# Side-chain requirements of a nanobody against an ArpU family regulator

The target is an ArpU family phage transcriptional regulator from Ligilactobacillus equi, possibly a single domain of it: MIFDEVDQKKTADKVDTFFKKDYERLKVMASVSIGSSSYGERVSESKLNGQEERYTRKAWASQIVEAVQTAINSCDERCKNLLELRYLKNYAVWQVAQNIGYSDSMYHQLRRKACNQFADAFEVVAEPLLGDDSDLHVYK

The starting binder is a 116-residue nanobody: EVQLVESGGGLVQAGGSLRLFCAASGFTVSRATMAWLRQAPGKRREWVALIFVSGSPFYADSVKDRFTISRDNAKNTVSLQMNSLKPEDTAIYFCARLSIFLDTLWGQGTQVTVSS

Co-folded model of the target and the binder:
Amino acid sequence: MIFDEVDQKKTADKVDTFFKKDYERLKVMASVSIGSSSYGERVSESKLNGQEERYTRKAWASQIVEAVQTAINSCDERCKNLLELRYLKNYAVWQVAQNIGYSDSMYHQLRRKACNQFADAFEVVAEPLLGDDSDLHVYK
Amino acid sequence: EVQLVESGGGLVQAGGSLRLFCAASGFTVSRATMAWLRQAPGKRREWVALIFVSGSPFYADSVKDRFTISRDNAKNTVSLQMNSLKPEDTAIYFCARLSIFLDTLWGQGTQVTVSS
């Protein structure tokens, strides 16, 4: 049987980058349309058009944020806890390791597992929204 | 080469209809979130419609019930049916592919002018 084999280490690194960069930006788009209005008090007609564009991106971003949450919730309990602490609550690595009772070495093994479970779940959950962008795997 | 090319724009009287087309090359429209945006003279670009990979559409309030976004997978195109056109719909209309990883891909735009 011939399959594309997943590079689990590179997949975990891609998932890490996704959470730290793309997901953070999506969360801002999904939640901040009201908070961003404070910038707009100095802006007239441009503010109105910019608000409409931000609301459009908010709808798109909100669906993706929901898909991320669903994918995290489908992971094994330890993997879910790691993902929540590290990427949703922004705990430092040592804080997460301490919380889950793991050494640094064991933490990194669990992180790789958790990120790969997330990639598997996210591909399924996000496919109706994003199509090809739902695949966070890196293949050998 | 990845590109989007819009067509179908023109001059139409208020109350009329027009259908815009967006032809994609270098990627498959059914595998990405696709959108239509517009830019009126002197204004910023604004969202009009978006279609998710599932086929579920989402519309700006200003065009809801008048415009319909759709996809033709065999022709690899996205279209925008515009009914009950108003002078305020006058704009350059752009097709776009949205991605969480790649920069938004834009077409060159097609002019729609609605006369009173």

Numbering runs sequentially along each chain and follows no antibody scheme. All structures and outcomes here come from computational prediction, and none is measured.

The site has three neighbouring parts. A target helix presents T56, A59, W60 and Q63 to the binder's framework, CDR2 and CDR3. The target stretch from E127 to D133 offers backbone hydrogen bonds and acidic side chains, while target F18, D22, R25 and L26 receive the CDR3 residues I100 and F101.

## 1. Positions 54 and 99

The variant with S to T at position 54 (CDR2) and S to M at position 99 (CDR3), set against the starting design, is predicted to be a far weaker binder. Originally, S54 shares a backbone hydrogen bond with target P128, and S99 hydrogen-bonds to target D133. The variant cannot be placed reliably on the target, and the effects of its two replacements cannot be separated.

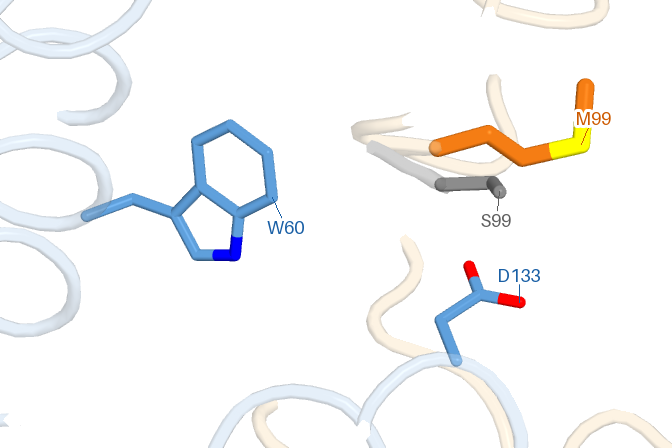
S to M at position 99 beside target W60 and D133, with the old side chain gray, the new one orange and target residues blue. Each close-up shows one of several predicted models, with close polar atoms joined by dashes; some don't hold up in repeat predictions, and the text doesn't count them.

## 2. Position 53

Between V to W at position 53 and the working design, still the starting sequence, predicted binding heavily favors the working design. In CDR2, V53 lies against target L129, L130 and G131 while its backbone bonds to target P128. No dependable complex emerges with tryptophan, which may be too bulky for so close an approach.

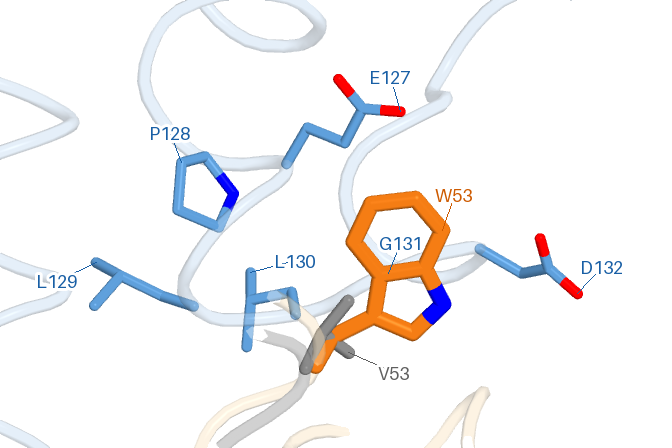
V to W at position 53, with target residues E127 to D132.

## 3. Positions 33 and 100

With T to M at position 33 (CDR1) and I to R at position 100 (CDR3), computed binding is far worse than the working design's. T33 hydrogen-bonds to the backbone of target L129, and I100 nestles among target F18, L26, W60 and D133. Losing the hydroxyl or putting a charge among largely nonpolar neighbours could each be responsible, but the variant's contacts are uncertain.

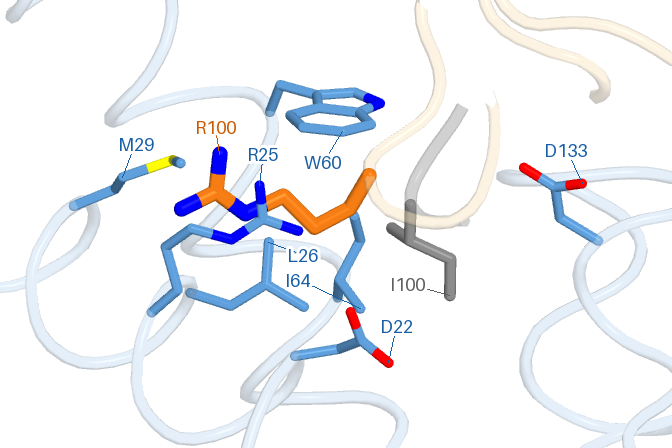
I to R at position 100, overlaid on the earlier pose, with target residues including R25, L26, W60 and D133.

## 4. Position 50

Introduced into the working design, L to H at position 50 produces a gain in predicted binding. The CDR2 leucine touches only target W60, whereas histidine also reaches target A59 and hydrogen-bonds to target Q63. A ring that is both flat and polar plausibly suits this mixed surface.

The binder also shifts, so the gain may not be purely local. Its L37 meets target T56, and V53 and S54 gain hydrogen bonds to the backbone of target L129 and P128, respectively, while F58 leaves target A59. H50 is carried forward.

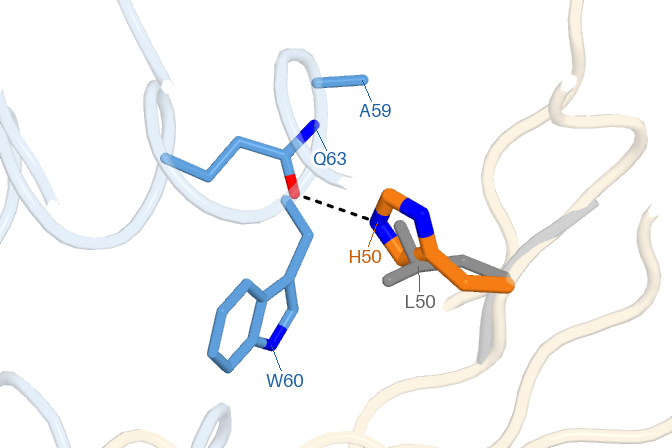
L to H at position 50, with the old binder overlaid on the new pose, beside target A59, W60 and Q63.

## 5. Positions 50 and 99

Combining H to Q at position 50 with S to G at position 99 sharply reduces predicted affinity relative to the working design. The variant gives up both the ring against target A59 and W60 and the hydroxyl available to target D133, and it finds no well-defined binding position. Either loss could matter.

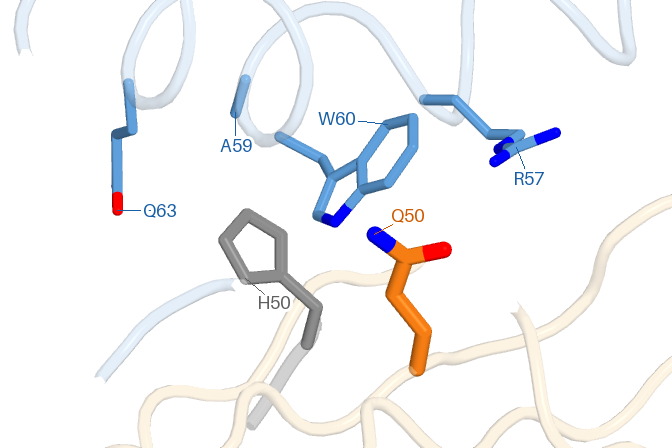
H to Q at position 50, with target R57, A59, W60 and Q63.

## 6. Position 33

The variant with T to W at position 33 is modelled as a far weaker binder than the working design. There, T33 touches target W60 and hydrogen-bonds to both W60 and the backbone of target L129. An indole probably cannot fit this small polar niche, although the variant's structure is too uncertain to show it.

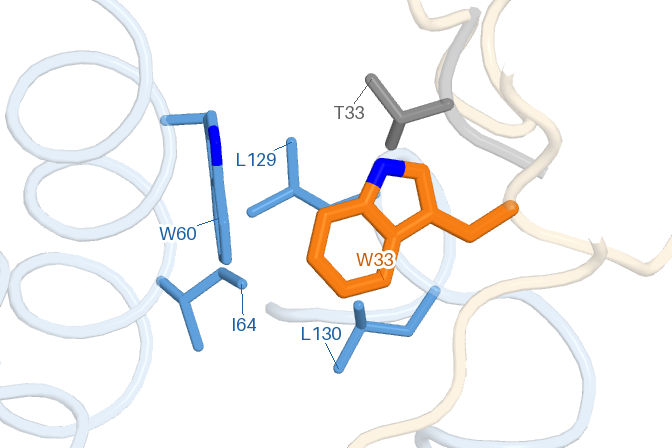
T to W at position 33, with target W60, I64, L129 and L130.

## 7. Position 99

Against S to I at position 99, the working design holds a large advantage in predicted binding. Isoleucine cannot reproduce serine's side-chain hydrogen bonding, and the variant has no reliable placement. This single replacement suggests that the bond to target D133, serine's small size, or both are important.

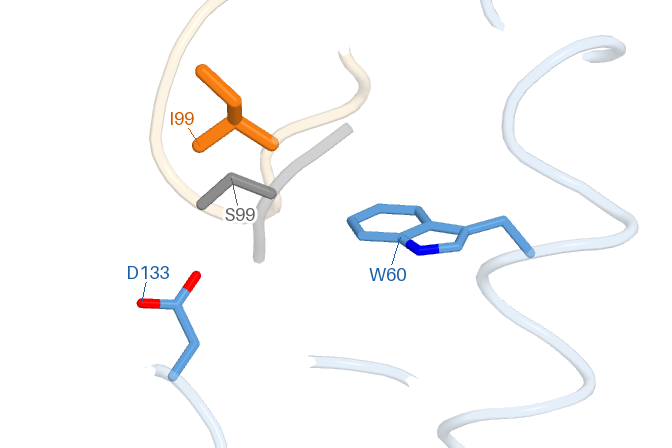
S to I at position 99, with target W60 and D133.

## 8. Position 33

With T to I at position 33, computed binding is worse than the working design's. Isoleucine rests against target W60, L129 and L130 but makes neither of threonine's hydrogen bonds. Binder L98 also loses contact with target R57, and I100 its packing against target D133. Added nonpolar contact apparently does not compensate for the hydroxyl.

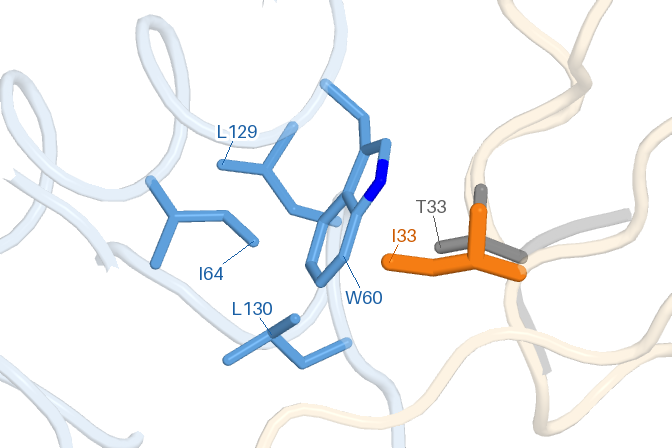
T to I at position 33, with target W60, I64, L129 and L130.

## 9. Position 54

Introduced into the working design, S to P at position 54 produces a large loss in predicted binding. S54 holds the backbone of target P128 through both its own backbone and its side chain. Proline has neither an amide hydrogen nor a hydroxyl, which may explain why no convincing complex forms.

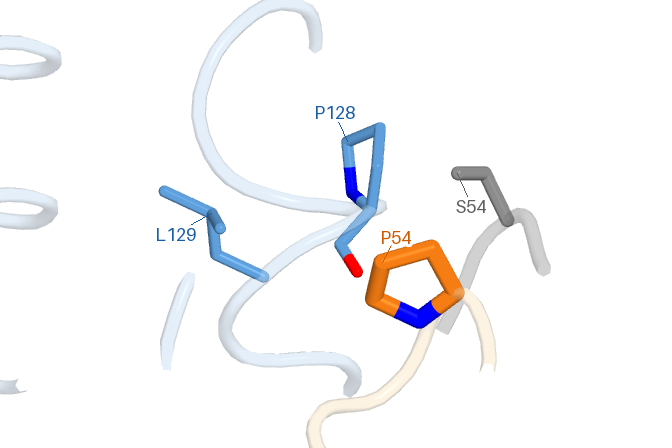
S to P at position 54, with target P128 and L129.

## 10. Position 98

The replacement of L to K at position 98 greatly reduces the working design's predicted affinity. In CDR3, L98 lies against target R57 and W60. The new contacts are unresolved, but lysine would presumably bring a positive charge near the arginine and cover the tryptophan less well.

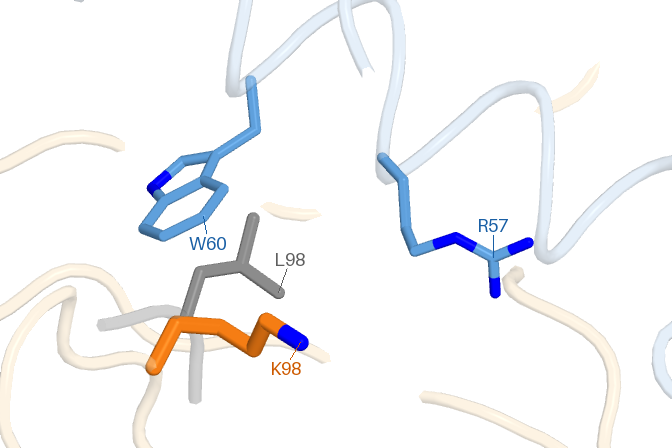
L to K at position 98, with target R57 and W60.

## 11. Position 104

The variant with T to Y at position 104, set against the working design, is predicted to be a roughly equivalent binder. The CDR3 threonine only grazes target E53 and R57, whereas tyrosine reaches target W60. The binder shifts, gaining contacts with target R57, F122 and D132, but its T33, L37 and H50 lose packing against target W60, T56 and A59, respectively. These changes seem to cancel, and T104 stays.

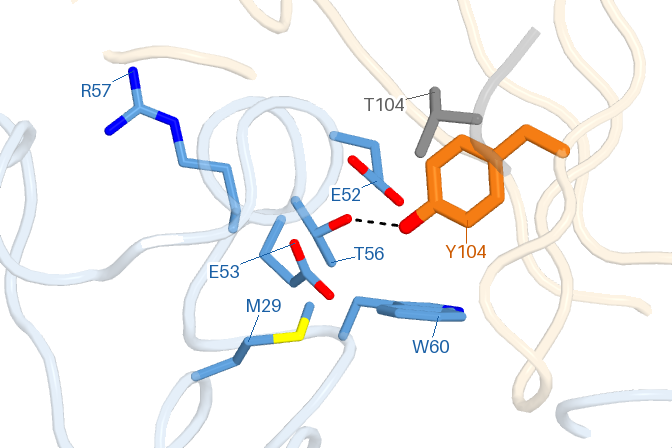
T to Y at position 104, with target residues including E53, T56, R57 and W60.

## 12. Position 98

Between L to W at position 98 and the working design, the predicted binding advantage goes to the variant. Tryptophan keeps leucine's contacts with target R57 and W60 and adds target T56. A broad, uncharged ring can lie along both arginine and aromatic side chains, which may explain the contrast with lysine. W98 joins the working design.

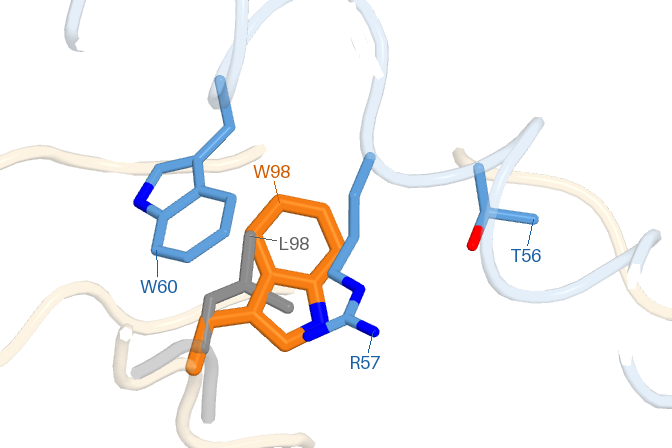
L to W at position 98, with target T56, R57 and W60.

## 13. Positions 31 and 52

With R to H at position 31 (CDR1) and F to W at position 52 (CDR2), computed binding is better than the working design's. W52 retains phenylalanine's packing against target W60, Q63 and L129, adds target I64 and hydrogen-bonds to Q63. H31 gives up arginine's salt bridge to target D132 and merely brushes target L130. Binder T33 also loses its bond to target L129, and I100 its packing against target D133.

The larger ring is a plausible source of the gain, but neither replacement is tested alone. Both are carried forward.

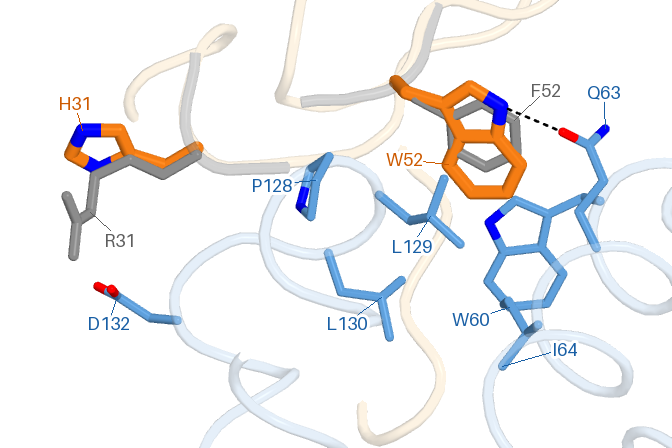
F to W at position 52 and R to H at position 31, with target residues including W60, Q63, I64, L130 and D132.

## 14. Position 54

Introduced alone into the working design, S to T at position 54 produces a large loss in predicted binding. Threonine keeps the packing and backbone pairing with target P128 but loses serine's side-chain hydrogen bond, and binder I100 leaves target L26. The extra methyl group may prevent the hydroxyl from orienting toward the target backbone.

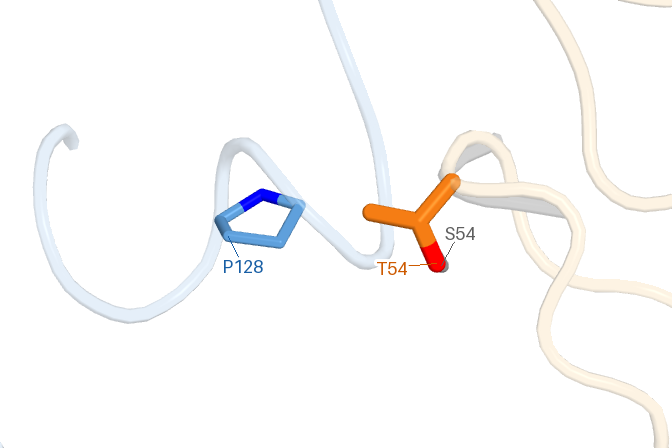
S to T at position 54, with target P128.

## 15. Position 58

The replacement of F to E at position 58 is about neutral for the working design's predicted affinity. In CDR2, F58 leans on target Q63. Glutamate scarcely reaches that residue, and binder W52 loses its hydrogen bond to it, so neither contact appears essential. F58 is retained.

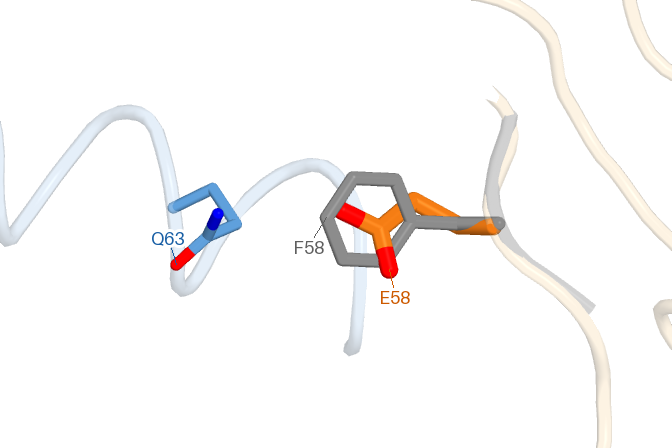
F to E at position 58, with target Q63.

## 16. Position 53

The variant with V to Q at position 53 is expected to be a weaker binder than the working design. Glutamine still touches target L129 and G131 but loses valine's contact with target L130 and its backbone bond to L129. A hydrogen bond between framework R45 and target E52 also disappears. Compact, nonpolar valine seems to let the backbones pair more readily.

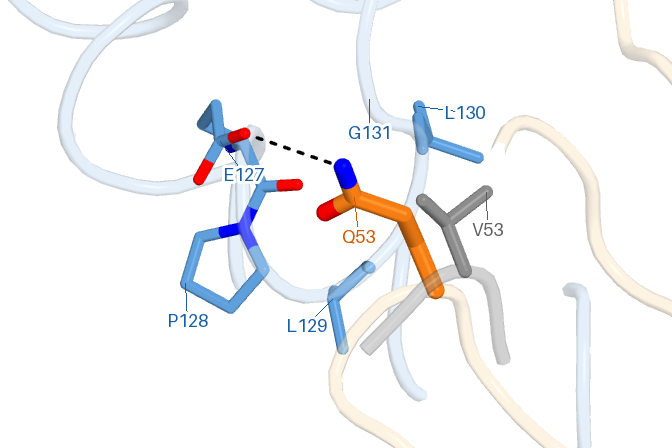
V to Q at position 53, with target residues E127 to G131.

## 17. Position 58

F to Y at position 58 roughly ties with the working design in predicted binding. Tyrosine preserves the packing against target Q63 and adds a hydrogen bond to it, while binder R45 loses its bond to target E52. The exchange brings no evident benefit and is not adopted.

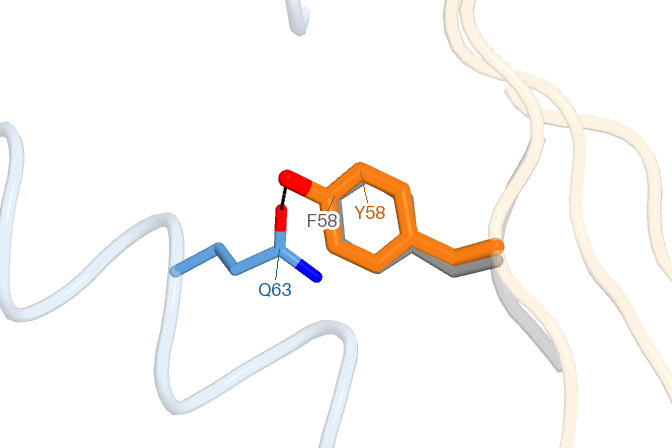
F to Y at position 58, with target Q63.

## 18. Position 58

With F to W at position 58, computed binding is about the same as the working design's. Tryptophan covers target A59 as well as Q63, binder T104 bonds to target R57, and binder W106 meets target E53. However, W52 loses its hydrogen bond to target Q63. The added contacts yield no clear gain, and F58 remains.

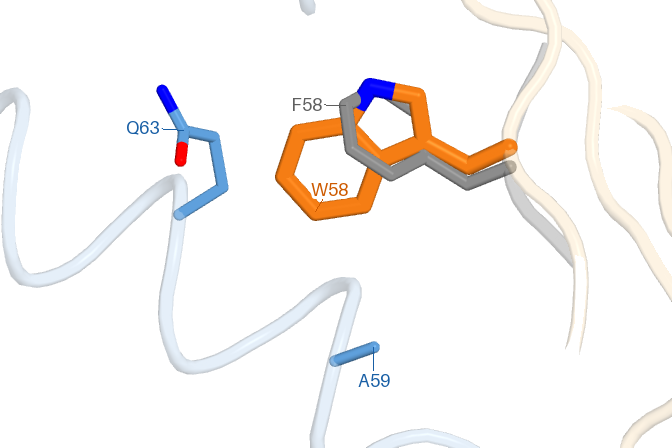
F to W at position 58, with target A59 and Q63.

## The final design and the target's preferences

The best design is variant 13, which carries H31, H50, W52 and W98 and is predicted to bind far better than the start, with a confidently modelled interface.

Its sequence is: EVQLVESGGGLVQAGGSLRLFCAASGFTVSHATMAWLRQAPGKRREWVAHIWVSGSPFYADSVKDRFTISRDNAKNTVSLQMNSLKPEDTAIYFCARWSIFLDTLWGQGTQVTVSS

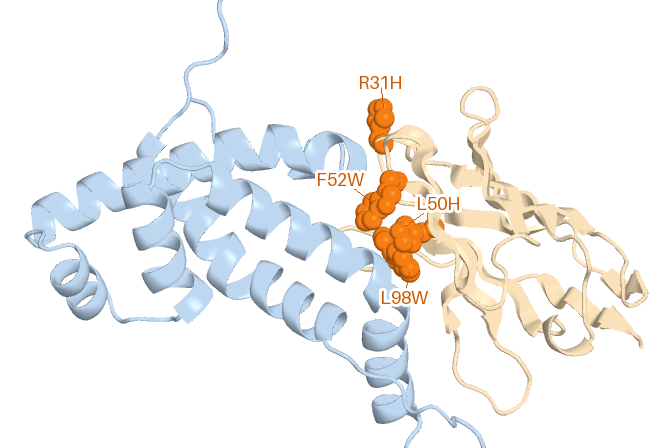
The final complex, with the target pale blue, the binder pale orange and side chains that differ from the start as orange spheres.

The predictions favor aromatic side chains around target W60: histidine at binder position 50, tryptophan at 98 and, tested only alongside H31, tryptophan at 52. Framework L37 and W47 extend this surface to target T56, and R44 forms a salt bridge with target E41. In CDR3, I100 covers target L26 and W60, and F101 meets target D22 and D133, although none of these supporting residues is varied alone.

Along the target's P128 to D133 stretch, the predictions favor small residues: valine at binder position 53 and serine at 54 and 99. Nearby position 33 prefers threonine, which hydrogen-bonds to target W60. Position 58 tolerates acidic and aromatic side chains, and 104 accepts tyrosine without benefit. The changes to avoid, on this computed evidence, are added bulk or lost hydroxyls at 33, 54 and 99, larger residues at 53, and a positive charge at 98 beside target R57.